The target is a DUF3108 domain-containing protein from Pedobacter.

Target sequence, possibly a single domain: MLSLMFSSAFAQQNPVAIKQGTQLDYKFFLYGQTVGIGMTVRSVTDSVLLDWNLRGMAFGSYLVSKEGFENGNKLNFIQPTPSAVLRLAPDETFAVISKAAFRLLKKDKKFVYNNTTYVLQDDKKLPPFKVGDHETDVLHVTGVEEHGELWILNDPDFPLICQMKNNPVGINFTIVAIR

Starting minibinder sequence: MKLTPEEAVKEMQEIFDEWAERGGTSKEFKKELFEEMSEIADYLEKNFSDQEFVKLYLAMFAMADKVLFNN

All structures and effects on binding described here are computational predictions, and none has been measured at the bench.

Trial 1 changes the starting binder, our initial reference, from E to D at position 45 and from A to L at position 64. The pair is computed to be highly unfavorable. E45, on helix 2, forms a salt bridge with target R55, while A64, on helix 3, rests against target Y31. The variant has no reliable pose. Aspartate may be too short for the bridge, or leucine too bulky beside the ring, but paired mutations cannot separate these explanations.

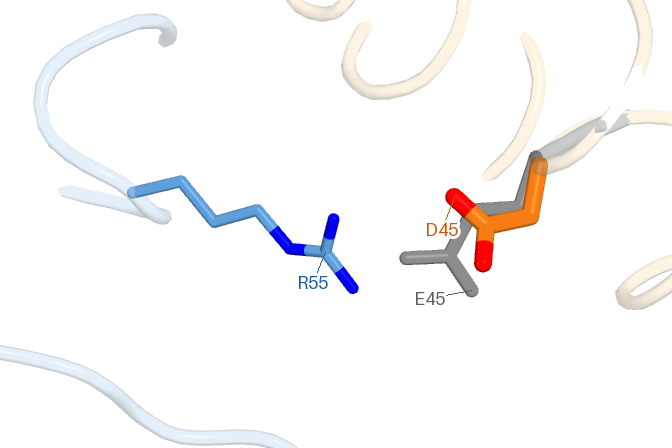
E to D at position 45 near target R55, overlaid on the reference pose, with the old side chain gray, the new one orange and target residues blue. In every panel, a dashed line is a polar contact in that particular model; the text counts only contacts that most of the models share.

Trial 2 combines F to H at position 53 with A to N at position 64, and is predicted to be very harmful. In the reference, F53 on helix 3 lies against target R55, and A64 meets target Y31. Both replacements are more polar and may suit these packing roles poorly, though no dependable complex emerges to check this.

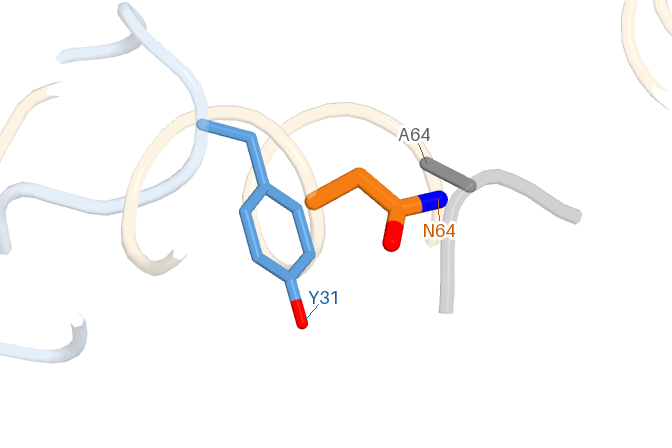
A to N at position 64 beside target Y31, overlaid on the reference pose.

In trial 3, F to M at position 34 is computed to be strongly unfavorable on its own. F34, on helix 2, covers the target's loop residues Y31 and G32, and with methionine the binder cannot be placed with confidence. Both side chains are hydrophobic, so the flat, rigid shape of the ring probably matters here.

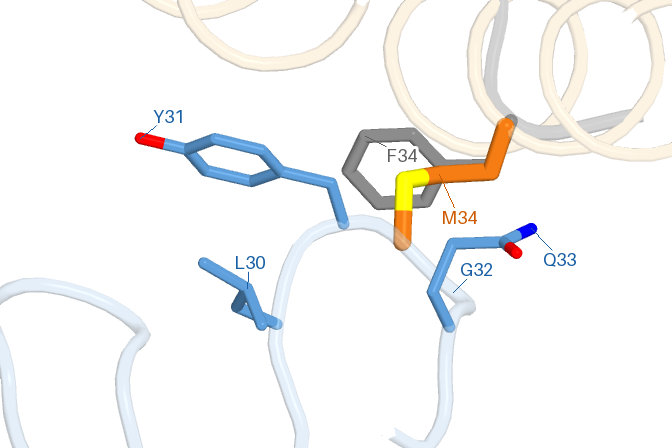
F to M at position 34, overlaid on the reference pose, with target L30, Y31, G32 and Q33.

Trial 4 makes F to H at position 53 and F to Y at position 61, a combination predicted to be harmful. F61, on helix 3, normally sits against target L30, Y31, Q33 and V35. The variant docks differently: Y61 meets target L54, M57 and A58, and H53 keeps no consistent contact where F53 had R55. Either added polar group might disfavor the original arrangement.

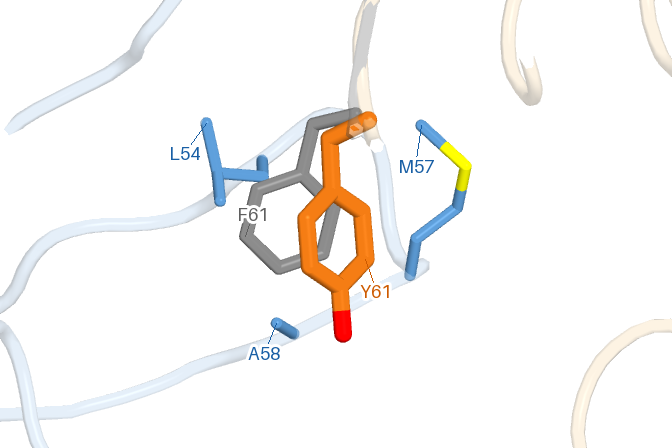
F to Y at position 61 near target L54, M57 and A58, with the old binder overlaid on the new pose.

Trial 5 pairs S to W at position 38 with F to H at position 61. The computed effect is very unfavorable. S38, on helix 2, only grazes target Q33, and F61 occupies the patch around target L30 and V35. With no trustworthy pose for the variant, we can only suspect crowding by tryptophan, weaker hydrophobic packing by histidine, or both.

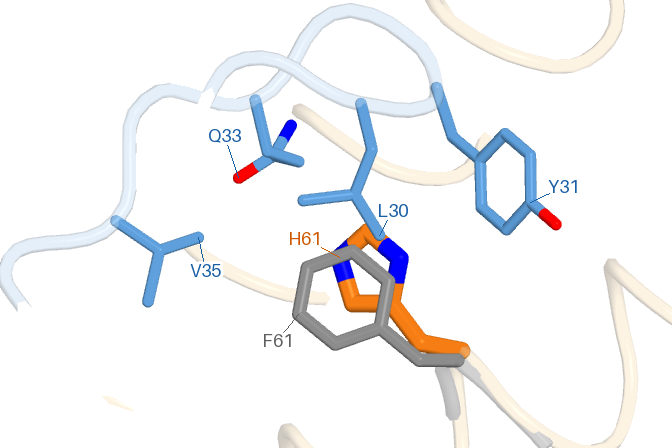
F to H at position 61, overlaid on the reference pose, with target L30, Y31, Q33 and V35.

For trial 6, F to R at position 61 and F to S at position 69 are together predicted to be severely harmful. Besides the ring at 61, the binder loses one farther along helix 3 that brushes target Y31 and V169. The placement becomes uncertain. A charge is plausibly costly on the largely nonpolar patch under position 61, although serine may also contribute.

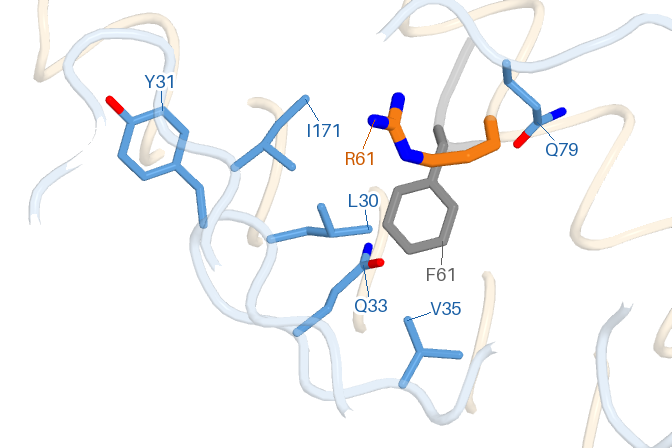
F to R at position 61 with target L30, Y31, Q33, V35, Q79 and I171.

Trial 7 introduces M to L at position 37 and N to Y at position 71. This is computed to be favorable, and the variant becomes the reference. On helix 2, L37 leans on target Y31 just as M37 did. Position 71, at the binder's tail, makes no lasting contact as either residue. The contacts therefore do not explain the gain, and neither mutation can claim it alone.

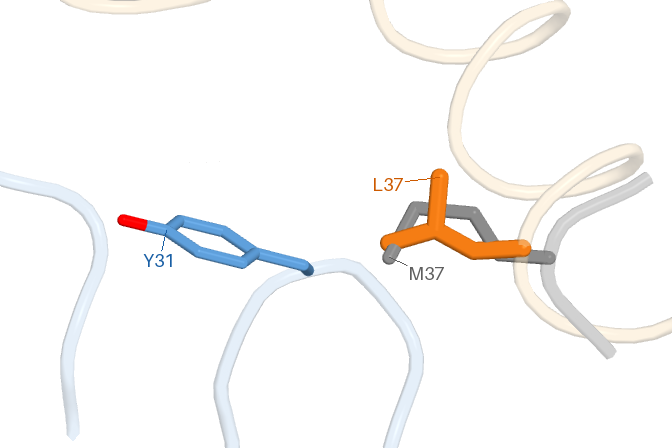
M to L at position 37 beside target Y31.

Trial 8 tests F to Y at position 53, which is predicted to be very harmful. F53 lies along target R55, and adding just a hydroxyl leaves the binder without a credible pose. Together with the histidine variants, this suggests that the site prefers a wholly nonpolar ring, even though its partner is charged.

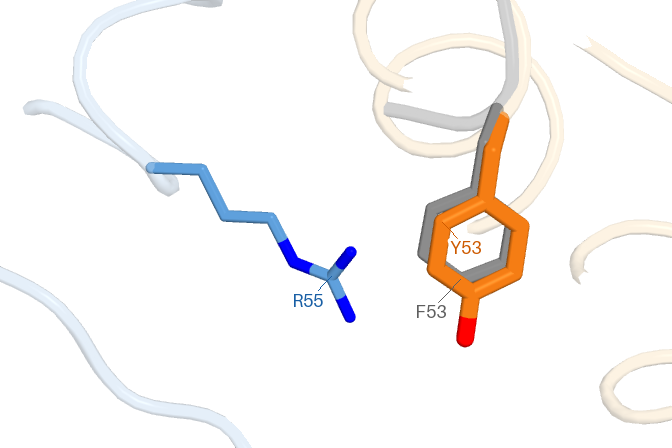
F to Y at position 53 near target R55, overlaid on the reference pose.

Trial 9, Y to L at position 57, is computed to be highly unfavorable. Y57, on helix 3, hydrogen bonds to target Q33 and packs against Q33 and V35, whereas leucine only skims those residues and target L54. Elsewhere, binder Q51 loses target M57. Binder K30 and D65 gain hydrogen bonds to the backbone of target P168 and Q79, respectively, and binder A41 reaches target Q33. In this sequence, those gains apparently do not compensate for the losses.

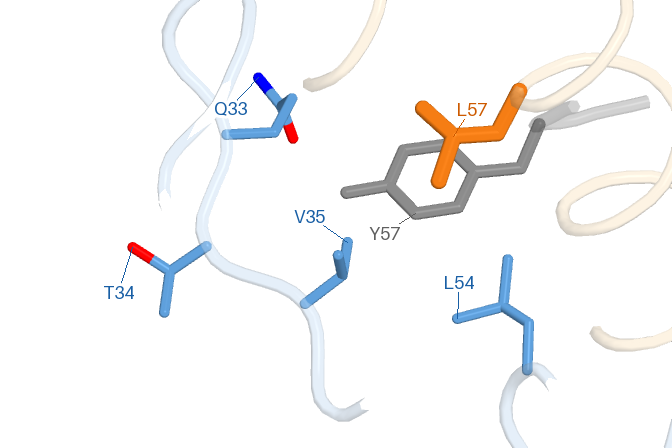
Y to L at position 57 with target Q33, T34, V35 and L54.

In trial 10, L to F at position 37 accompanies V to Y at position 54, with a strongly harmful predicted effect. In the reference, V54 on helix 3 nestles among target L54, R55, M57 and A58. The variant adopts another pose, with Y54 against target F77, I78, Q79 and I171, and F37 no longer holding target Y31. One or both rings may be too large for the original fit.

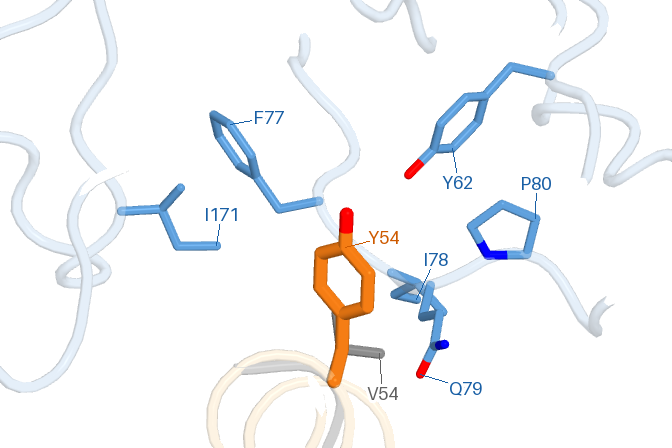
V to Y at position 54 near target F77, I78, Q79 and I171, with the old binder overlaid on the new pose.

Trial 11 changes F to L at position 61 and is computed to be unfavorable. Leucine gives up target L30, Y31, Q33 and V35 and packs against Q79 instead. A new salt bridge from binder D50 to target R55 does not rescue it. Hydrophobicity alone seems insufficient at 61, where the broad ring spans several neighbors.

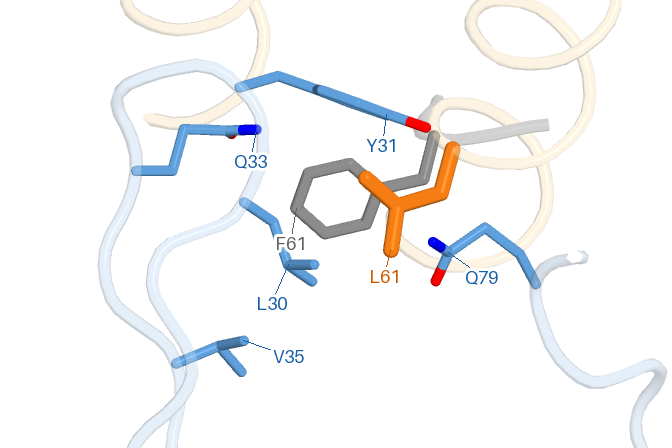
F to L at position 61 with target L30, Y31, Q33, V35 and Q79.

Trial 12 combines L to A at position 37 with Y to L at position 57. The pair is predicted to be helpful and is carried forward as the reference. A37 still touches target Y31, while L57 again gives up the hydrogen bond and only grazes target Q33 and V35. Binder F34 gains packing with target L30 and G170, and binder S38 with target G32. Meanwhile, target R55 loses its salt bridge with binder E45 and its contact with binder V54.

This variant differs from that of trial 9 only at position 37, so alanine reverses the predicted outcome when L57 is present. Perhaps the smaller side chain lets helix 2 settle closer to the target's Y31 loop. Whether A37 would help alongside Y57 is untested.

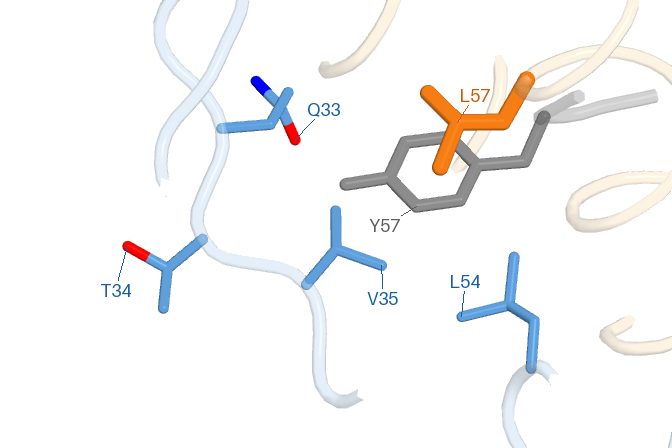
Y to L at position 57 with target Q33, T34, V35 and L54.

Trial 13 applies F to L at position 61 to this reference, and the computed result is very unfavorable. F61 now reaches target Q79 as well as L30, Y31, Q33 and V35, and leucine yields no convincing pose. The penalty is larger than in trial 11, possibly because the interface depends more on this ring once Y57 is gone.

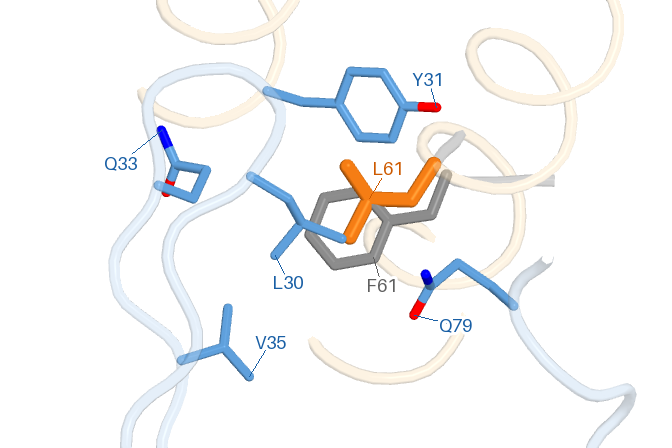
F to L at position 61, overlaid on the reference pose, with target L30, Y31, Q33, V35 and Q79.

In trial 14, Y to I at position 71 is predicted to be helpful, and this variant takes over as the reference. Y71 has come to rest on target I78 in the preceding design, whereas isoleucine makes only glancing contact with it. Reduced contact does not readily explain the improvement, but the tail appears not to need an aromatic ring.

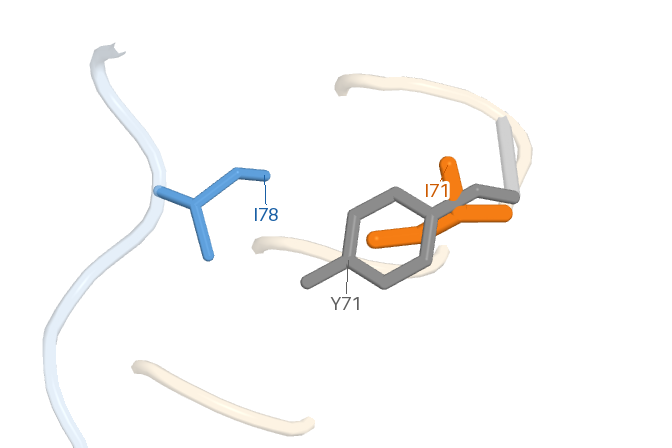
Y to I at position 71 beside target I78.

Trial 15 makes Q to H at position 51 and F to Y at position 61, which together are computed to be strongly unfavorable. Q51, on helix 3, packs against target M57, which histidine hardly reaches. Y61 retains target L30, Y31, Q33 and Q79 but loses V35, and binder S38 loses its hydrogen bond to target Q33. The hydroxyl may disturb a close fit, though H51 could share responsibility.

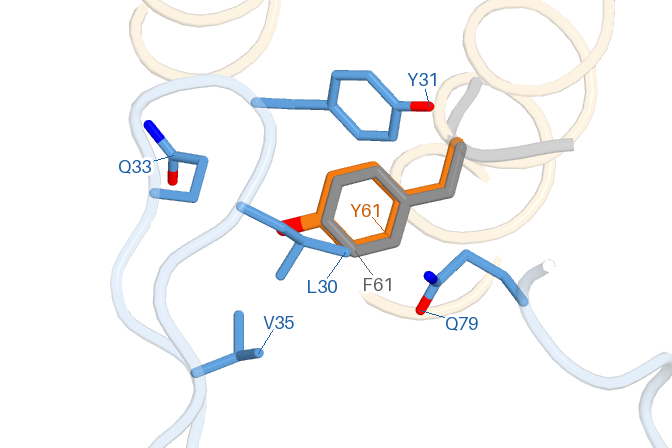
F to Y at position 61 with target L30, Y31, Q33, V35 and Q79.

The best design overall comes from trial 14. Relative to the start, it carries M to A at position 37, Y to L at position 57 and N to I at position 71. It is predicted to be far more favorable, with a confidently modelled interface.

Final sequence: MKLTPEEAVKEMQEIFDEWAERGGTSKEFKKELFEEASEIADYLEKNFSDQEFVKLLLAMFAMADKVLFNI

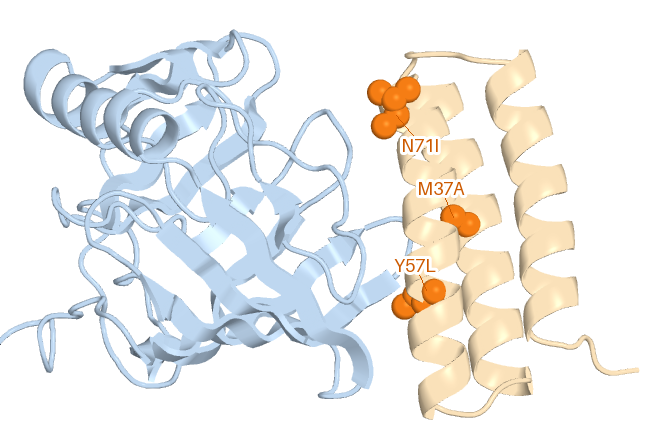
The final complex, with the target pale blue, the binder pale orange and side chains that differ from the start as orange spheres.

The predictions favor a binder that surrounds target Y31 and covers the neighboring nonpolar surface. Binder F34 and F61 supply broad rings, with A37, A64 and L68 also packing against Y31. Binder V54 and L58 cover the region around target L54, Q51 and D50 meet target M57, and F69 lies against target F77, I78, V169 and I171. Target R55 is met by the ring of binder F53 and by a salt bridge from E45, which is present again in the final model. Hydrogen bonds join binder S38 to target G32 and Q33, D65 to target Y31 and Q79, and K30 to target P168, although these roles are not tested individually.

The clearest predicted preference is to keep phenylalanine at binder positions 34, 53 and 61, avoiding even conservative replacements. Leucine at 57 is favored with alanine at 37 but not with leucine there, and isoleucine is preferred to tyrosine at 71. On the weaker evidence of paired mutations, the predictions also discourage bulky side chains at 37, 38, 54 and 64, a shorter acid at 45, histidine at 51 and loss of the ring at 69.